Side-chain recognition between a minibinder and a helix-turn-helix domain protein

The target is a helix-turn-helix domain protein from Gimesia fumaroli.

Target sequence: MSTIQDFSDLKTVKEAAEEFGITTARVRQICIDNNIGSKRGRDRFLTPDDMDKLQEIRTQPKKPQNTFTVSEAAERLGVSDSRIRQLCLENGIGEIKGRDRFISDKGMEKLKSIPRKIGRPKKEI

Starting minibinder: QNYSAEMEIFRAGGLVEYYVNFDGINLFLQISGKFTEKTKELAKKFIQELKEIEKEAKSKDDLEEKAYEALEDFEEEVEAEIAAQ

Predicted starting complex, target first:
């Protein structure tokens, strides 16, 4: 059972997704990553101000311009994703935006300057 | 277990990074604090929740939504454990 506060213009995650024409998963991801909405049990409710924040954020590019994901960096440098994550963490490389790390051109150059380990990494299974 | 969620954990300079690719979905946290036996158990609990979500999800959208919800719970539990240390 969920209880909605007295604010008659609250919207659910589903209603927000329908209004903006995006998935409920996308709405939830943005809300979690940006502390949007009020969580009541398993439901999340959004005020009009929350809806404005959501719309503003959802229209921004998720991936900053001129950046590489961990996977893209790994492919370009010929190493594993895990190696890239470790190097980035150790050297303060990349920007965390939401639930992702993005590596700038300068970050890529720094990664290239660190000795690469080329080989067949052991599977993590 | 390519389809079972296996977490990779990275540590450096007082930071811990938790990462799992769950059926193509990036589930990623970076948290200030130490990696302890308690936070390891929380990570194992989170992985078990992901396995249950995979079994019971009704669609890809449902799976993603529940996975992000589980990630939020995991982050809160880890932060609470670190604060109690």
């Amino acid at each position: 059972m969920s209880t909605i506060q007295d604010f008659s213009d609250l919207k659910t995650v589903k209603e927000a997704a329908e209004e903006f024409g995006i998935t409920t998963a996308r709405v939830r991801q943005i809300c979690i990553d940006n502390n949007i909405g009020s969580k009541r049990g398993r439901d999340r409710f959004l005020t009009p101000d929350d809806m404005d924040k959501l719309q503003e954020i959802r229209t921004q590019p998720k991936k900053p311009q001129n950046t590489f994901t961990v996977s893209e960096a790994a492919e370009r440098l010929g190493v594993s994703d895990s190696r890239i994550r470790q190097l980035c963490l150790e050297n303060g490389i990349g920007e965390i935006k939401g639930r992702d790390r993005f590596i700038s051109d300068k970050g890529m150059e720094k990664l290239k300057s660190i000795p690469r380990k080329i080989g067949r990494p052991k599977k993590e299974i | 277990q390519n389809y079972s969620a296996e977490m990779e954990i990275f540590r450096a300079g007082g930071l811990v990074e938790y990462y799992v690719n769950f059926d193509g979905i990036n589930l990623f946290l970076q948290i200030s604090g130490k990696f302890t036996e308690k936070t390891k158990e929380l990570a194992k609990k989170f992985i078990q929740e992901l396995k249950e979500i995979e079994k019971e999800a009704k669609s890809k959208d449902d799976l993603e939504e529940k996975a992000y919800e589980a990630l939020e719970d995991f982050e809160e539990e880890v932060e609470a454990e670190i604060a109690a240390q």

All structures are computed, and each effect comes from comparing predicted interfaces rather than from measurement.

It seems that the p.Phe28Glu, p.Glu65Gln variant binds far less strongly in the prediction than its parent, the starting sequence. Binder Phe28, on the third strand, rests against target Ile96, Arg99 and Asp100. Glu65, on the second helix, hydrogen-bonds to target Thr24 and forms a salt bridge with Arg28. The variant has no reliable placement, plausibly because it sacrifices both an aromatic surface and a charge pair.

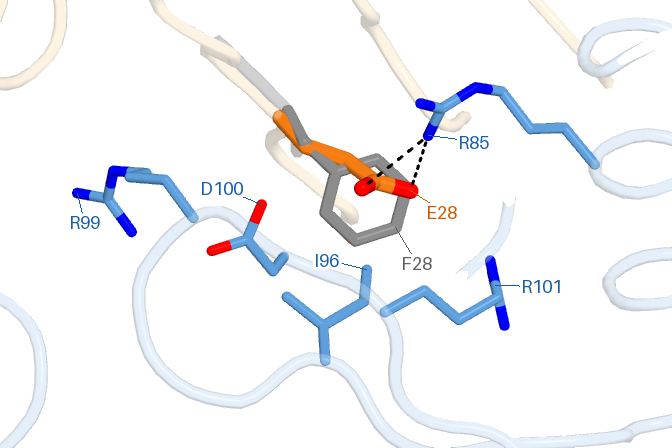
Mutation p.Phe28Glu near target Ile96, Arg99 and Asp100, with the old side chain gray, the new one orange and target residues blue. Each close-up shows one of several predicted models, with close polar atoms joined by dashes; the text follows the consensus of the predictions, so the two can differ.

Relative to the parent sequence, p.Glu8Phe with p.Glu17Ile and p.Glu69Tyr is predicted to strongly disfavor complex formation. On the binder's strands, Glu8 hydrogen-bonds to target Ser82, and Glu17 pairs with target Arg85 and Arg101; helical Glu69 makes only glancing contact. Hydrocarbon side chains at 8 and 17 cannot supply those bonds, which may be why no definite complex emerges.

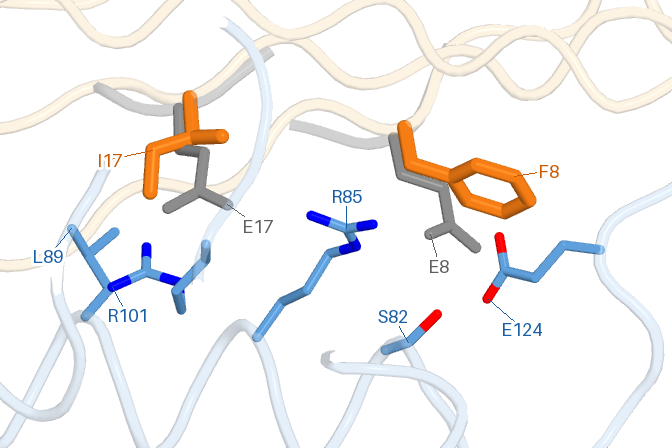
Mutations p.Glu8Phe and p.Glu17Ile, overlaid on the parent pose, near target Ser82, Arg85 and Arg101.

Introducing p.Glu8Met and p.Glu72His is expected to lower binding sharply. Glu72, on the binder's second helix, lies against target Ile32 and attracts both Lys39 and Arg44. A mostly neutral histidine is probably a poor substitute, and methionine is ill suited to the Ser82 hydrogen bond. The binding mode becomes uncertain.

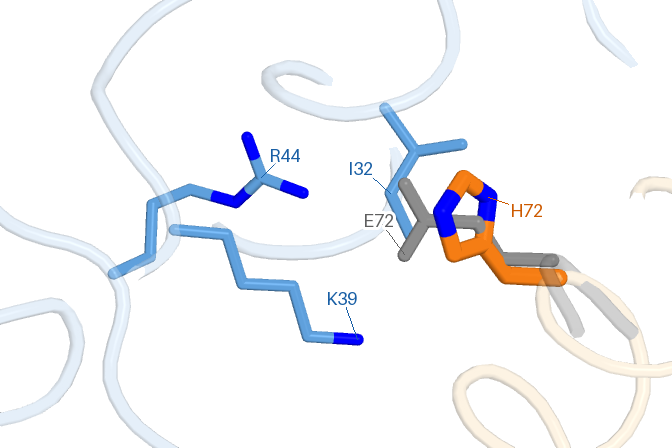
Mutation p.Glu72His near target Ile32, Lys39 and Arg44.

The p.Asp61Asn, p.Tyr68Ala variant seems, by computation, to bind more strongly than the parent sequence. Both sites are on the second helix. Asn61 keeps aspartate's hydrogen bonds to target Thr24 and the Ala25 backbone, while Ala68 gives up tyrosine's contacts with target Gln29 and merely brushes Ile32. Binder Glu17 now packs against target Leu89, and Glu72 against Lys39, although Glu64 leaves Ala25. Removing the ring may let the binder settle differently, but neither mutation is tested alone. Both are carried forward.

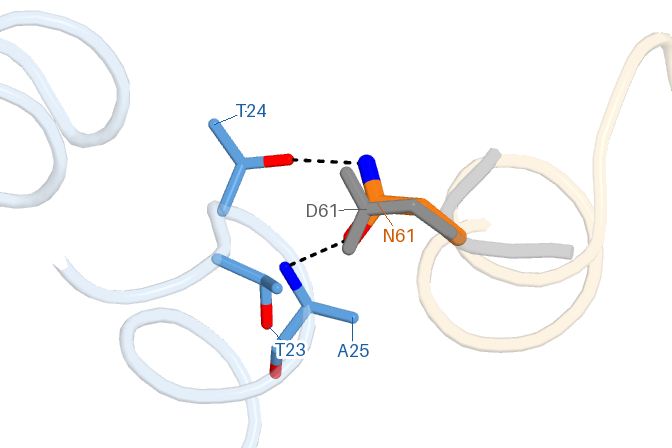
Mutation p.Asp61Asn near target Thr24 and Ala25.

Against this new parent, p.Arg11Phe with p.Leu15Thr and p.Glu65Asp appears to strongly disfavor the modelled complex, leaving no dependable arrangement. Binder Arg11 is peripheral, but Leu15, on the second strand, covers target Leu89. Threonine offers less nonpolar surface, and Asp65, though still charged, may be too short to engage target Thr24 and Arg28 together.

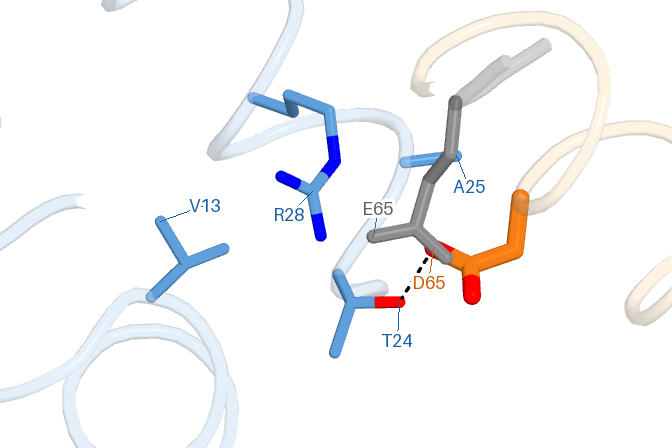
Mutation p.Glu65Asp near target Thr24, Ala25 and Arg28.

Introducing p.Leu15Val, p.Leu27Lys and p.Glu65Ser is predicted to lower binding greatly. Valine shortens the side chain facing target Leu89, and serine cannot form the Arg28 salt bridge. Lysine adds positive charge where binder Leu27 grazes target Arg99. Any of these could account for the unresolved placement.

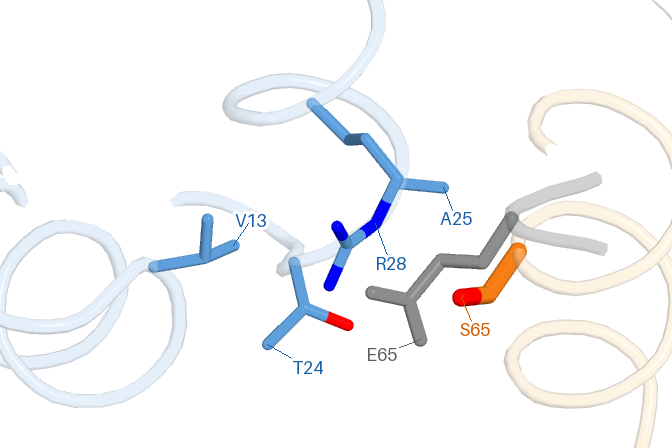
Mutation p.Glu65Ser, overlaid on the parent pose, near target Thr24 and Arg28.

It seems that the p.Asn61Glu, p.Ala68Asn, p.Glu69Trp variant has much weaker predicted binding than the parent sequence. In the parent, Asn61 hydrogen-bonds to target Thr24 and Ala25, Ala68 skims Ile32, and Glu69 now pairs with Arg28. All three replacements are larger and may crowd the helix contact, though no trustworthy geometry is available to confirm this.

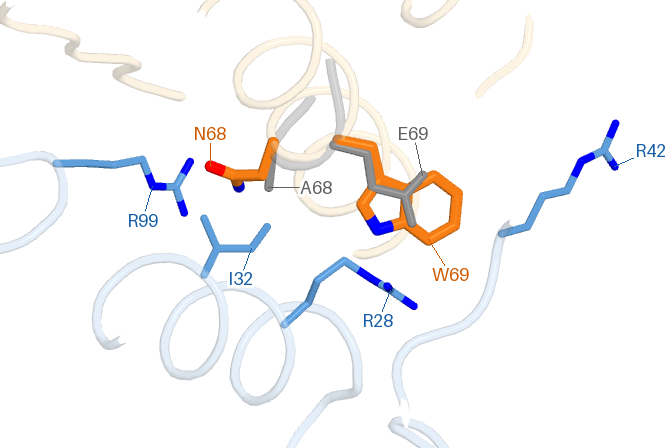
Mutations p.Glu69Trp and p.Ala68Asn, overlaid on the parent pose, near target Arg28, Ile32 and Arg42.

Relative to the parent sequence, p.Phe10Met with p.Arg11Glu is computed to favor complex formation. On the first strand, Met10 lies against target Ser82, Arg85 and Gln86, as phenylalanine did, and position 11 stays marginal. Binder Glu8 gains a salt bridge to target Arg85, while Glu69 stops packing against Arg28. A flexible methionine and added negative charge may suit this basic surface. Both mutations join the parent.

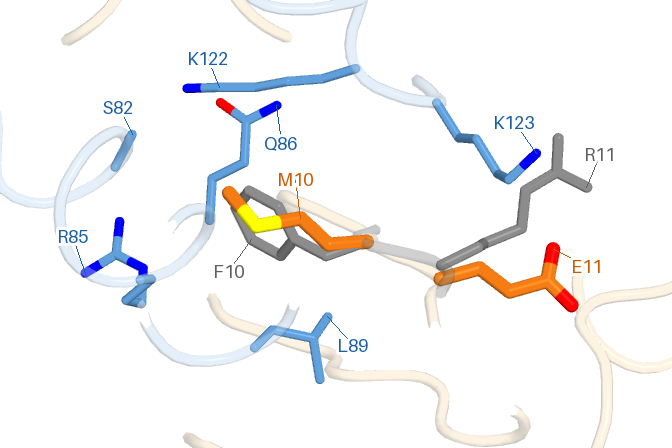
Mutations p.Phe10Met and p.Arg11Glu near target Ser82, Arg85, Gln86 and Leu89.

Introducing p.Met10Phe, p.Tyr19Phe and p.Lys40Arg is expected to leave binding essentially intact. The restored Phe10 touches target Ser82 and Gln86 but not Arg85. Phe19, on the second strand, meets target Arg85 as tyrosine does, suggesting that the hydroxyl is dispensable. Position 40, on the first helix, only skirts the target's C-terminal tail with either residue. The parent is unchanged.

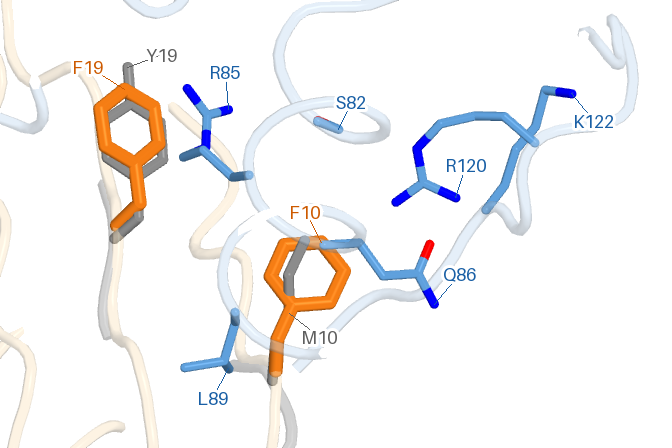
Mutations p.Met10Phe and p.Tyr19Phe near target Ser82, Arg85 and Gln86.

The p.Phe28Trp, p.Ala43Asp variant seems to bind far less strongly than the parent in the prediction, which yields no credible complex. Tryptophan may fit poorly where binder Phe28 meets target Ile96 and Arg99. Aspartate, on the first helix, also places a charge where alanine lightly contacts target Ile125.

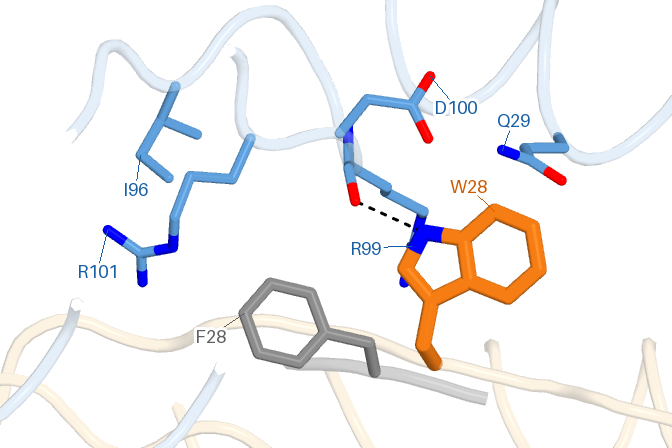
Mutation p.Phe28Trp near target Ile96 and Arg99.

Relative to the parent sequence, p.Tyr19Phe with p.Lys40Arg and p.Glu69Met is predicted to favor complex formation. Phe19 stays against target Arg85, while Arg40 now hydrogen-bonds to the backbone of target Glu124 and packs against Ile125. Met69 lies along target Arg28 and Arg42, which glutamate scarcely reached; arginine's hydrocarbon stem can make a good partner for a flexible nonpolar chain. Methionine is a plausible contributor, but the earlier variant with Phe19 and Arg40 also differed at position 10, so its effect is not isolated. All three mutations are retained.

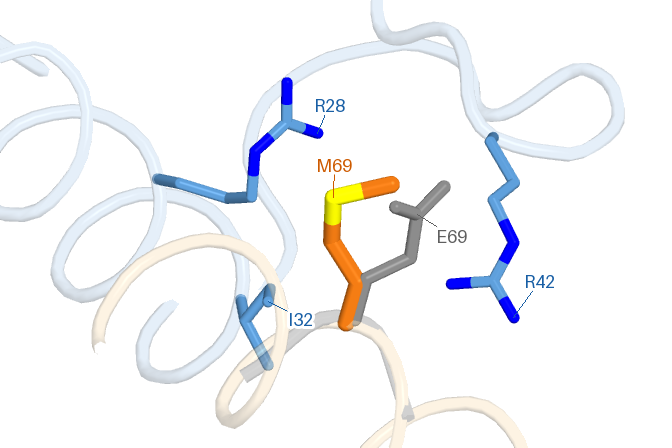
Mutation p.Glu69Met near target Arg28, Ile32 and Arg42.

Introducing p.Glu17Asp and p.Phe28Tyr into this parent is expected to lower binding. Asp17 preserves the contact with target Leu89 and the salt bridge to Arg101. Tyr28 keeps target Ile96 and Arg99, adding contact with Arg85 and a hydrogen bond to Arg101. The contacts do not explain the decline, and they show that an extra bond need not help.

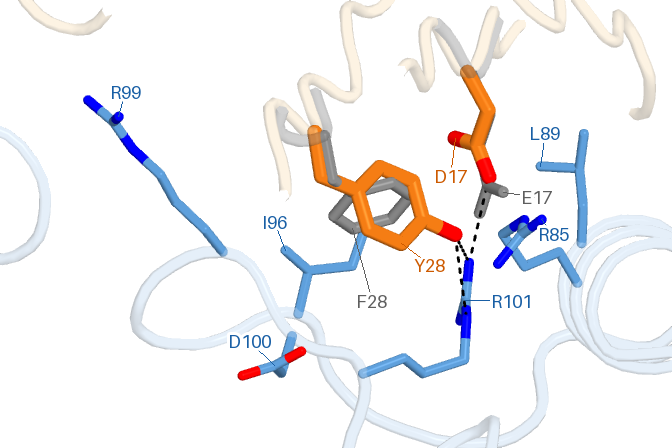
Mutations p.Phe28Tyr and p.Glu17Asp near target Arg85, Leu89, Ile96, Arg99 and Arg101.

It seems that the p.Phe28Gln, p.Asn61Ile variant binds much less strongly than the parent sequence, as modelled. Glutamine removes the ring facing target Ile96 and Arg99, and isoleucine's side chain cannot hydrogen-bond to Thr24 or Ala25. Mismatched polarity at both sites probably underlies the poorly defined complex.

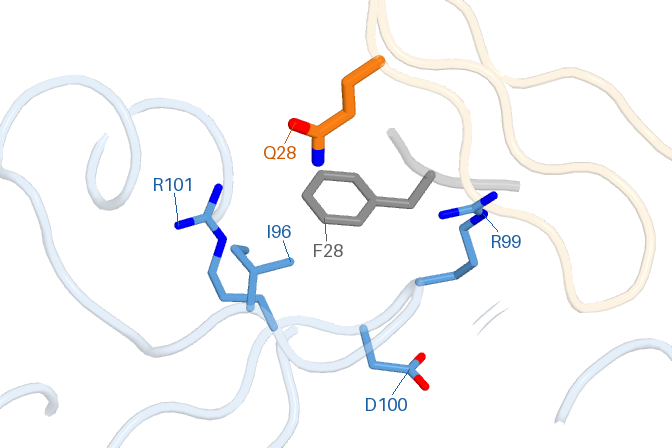
Mutation p.Phe28Gln, overlaid on the parent pose, near target Ile96 and Arg99.

Compared with the parent sequence, p.Glu8Gln with p.Glu72Lys is computed to strongly disfavor complex formation. Gln8 could still hydrogen-bond to target Ser82 but lacks the charge to pair with Arg85. Lys72 would face target Lys39 and Arg44 with like charge, and repulsion may contribute to the loss of a clear binding mode.

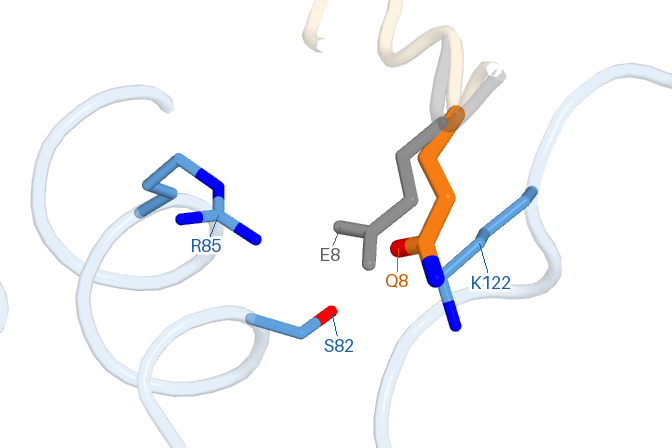
Mutation p.Glu8Gln, overlaid on the parent pose, near target Ser82, Arg85 and Lys122.

Introducing p.Ile9Val and p.Glu65Lys is predicted to lower binding steeply, with no convincing placement. Ile9, on the first strand, packs against target Lys123 and Ile125 and shares a backbone hydrogen bond with Lys123. Valine could keep that bond, so the charge reversal opposite target Arg28 is the likelier cause.

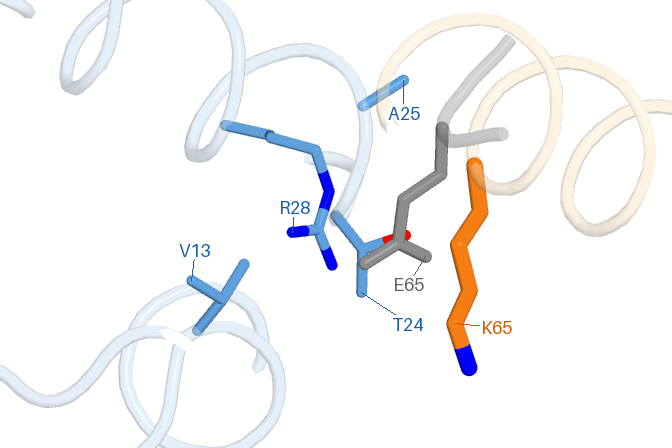
Mutation p.Glu65Lys near target Thr24 and Arg28.

The p.Ile9Glu, p.Phe28Ser, p.Glu72Val variant appears to have far weaker computed binding than the parent sequence. It puts a charge beside target Ile125, removes the ring from Ile96 and Arg99, and deprives Lys39 and Arg44 of an acidic partner. The prediction settles on no arrangement, and the three effects cannot be separated.

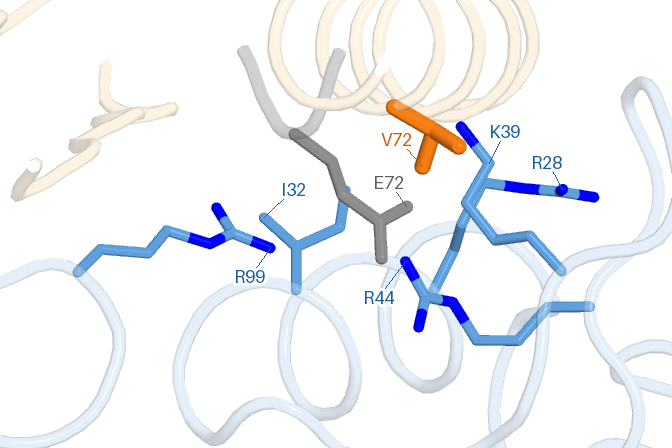
Mutation p.Glu72Val near target Ile32, Lys39 and Arg44.

Relative to the parent sequence, p.Ala12Val with p.Phe19Leu seems to strongly disfavor the predicted complex. Ala12, on the first strand, sits against target Leu89 and Glu90, where a branched side chain may lack room. Leu19 loses the flat face presented to target Arg85. Both explanations are tentative, since the variant's position is undetermined.

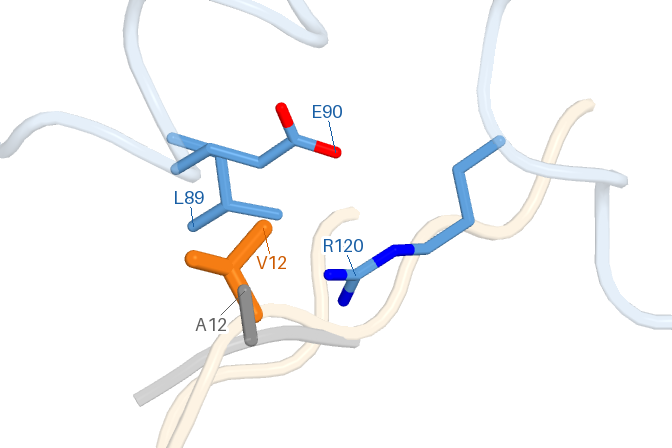
Mutation p.Ala12Val, overlaid on the parent pose, near target Leu89 and Glu90.

Introducing p.Phe19His and p.Leu71Tyr is expected to lower binding. His19 still meets target Arg85, though with a smaller, more polar ring. On the second helix, Tyr71 only grazes target Arg99, against which leucine packs. Poorer packing at either arginine could be responsible.

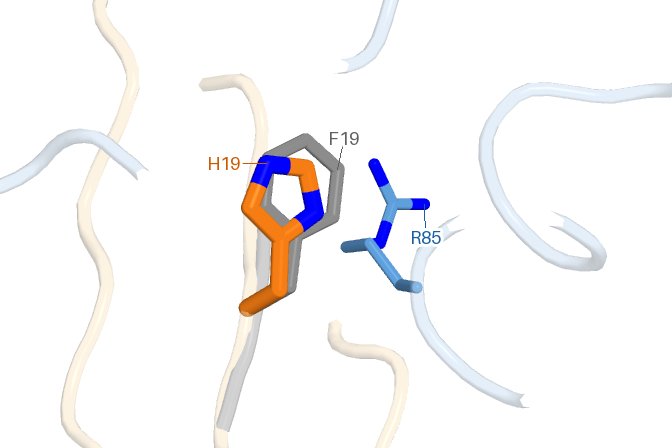
Mutation p.Phe19His near target Arg85.

It seems that the p.Glu11Lys, p.Gln30Glu variant binds far less strongly in the prediction than the parent sequence, and its orientation is unreliable. Binder Glu11 forms a salt bridge with target Lys123 in the current parent, and lysine would likely turn that attraction into repulsion. Glu30, on the third strand, would set a charge against the target's nonpolar Ile96.

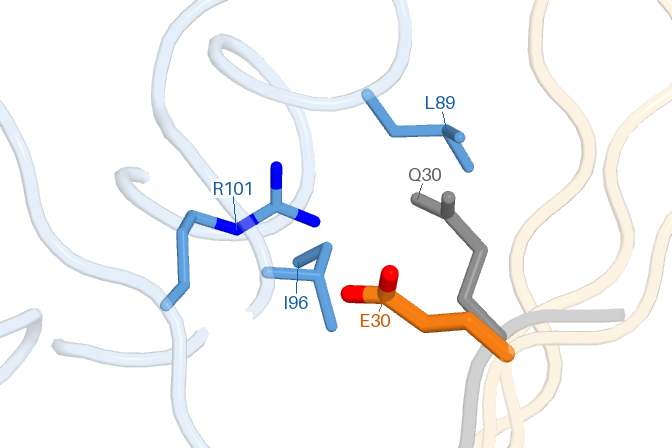
Mutation p.Gln30Glu, overlaid on the parent pose, near target Leu89, Ile96 and Arg101.

The best design carries p.Phe10Met, p.Arg11Glu, p.Tyr19Phe, p.Lys40Arg, p.Asp61Asn, p.Tyr68Ala and p.Glu69Met. Its interface is modelled with confidence, and it is predicted to bind far better than the starting design.

Final sequence: QNYSAEMEIMEAGGLVEYFVNFDGINLFLQISGKFTEKTRELAKKFIQELKEIEKEAKSKNDLEEKAAMALEDFEEEVEAEIAAQ

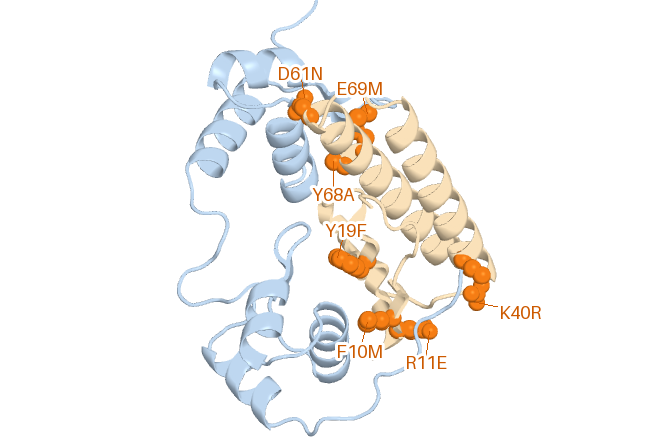
The final complex, with the target pale blue, the binder pale orange and side chains that differ from the start as orange spheres.

Because mutations come in groups, the preferences at individual positions remain inferences. On the binder's second helix, the predictions favor Glu65 for target Thr24 and Arg28, and Glu72 for target Lys39 and Arg44, supported by acids at binder positions 73, 75 and 76. They also favor neutral hydrogen bonding from Asn61, a small residue at 68, and flexible nonpolar chains at 69 and 71 along the target's arginines.

On the strands, they favor Glu8, Glu11 and Glu17, facing target Arg85, Lys123 and Arg101 respectively. Packing comes from binder Met10 against target Gln86, Ala12 and Leu15 against Leu89, Phe19 against Arg85, and Phe28 and Gln30 against Ile96. Binder Ile9 and Arg40 hold the target's tail.

The changes to avoid, by these predictions, are removing, shortening or reversing the charged side chains at 8, 65 and 72, trimming Leu15, enlarging Ala12, losing the aromatic ring at 19, and replacing Phe28, even with another aromatic residue.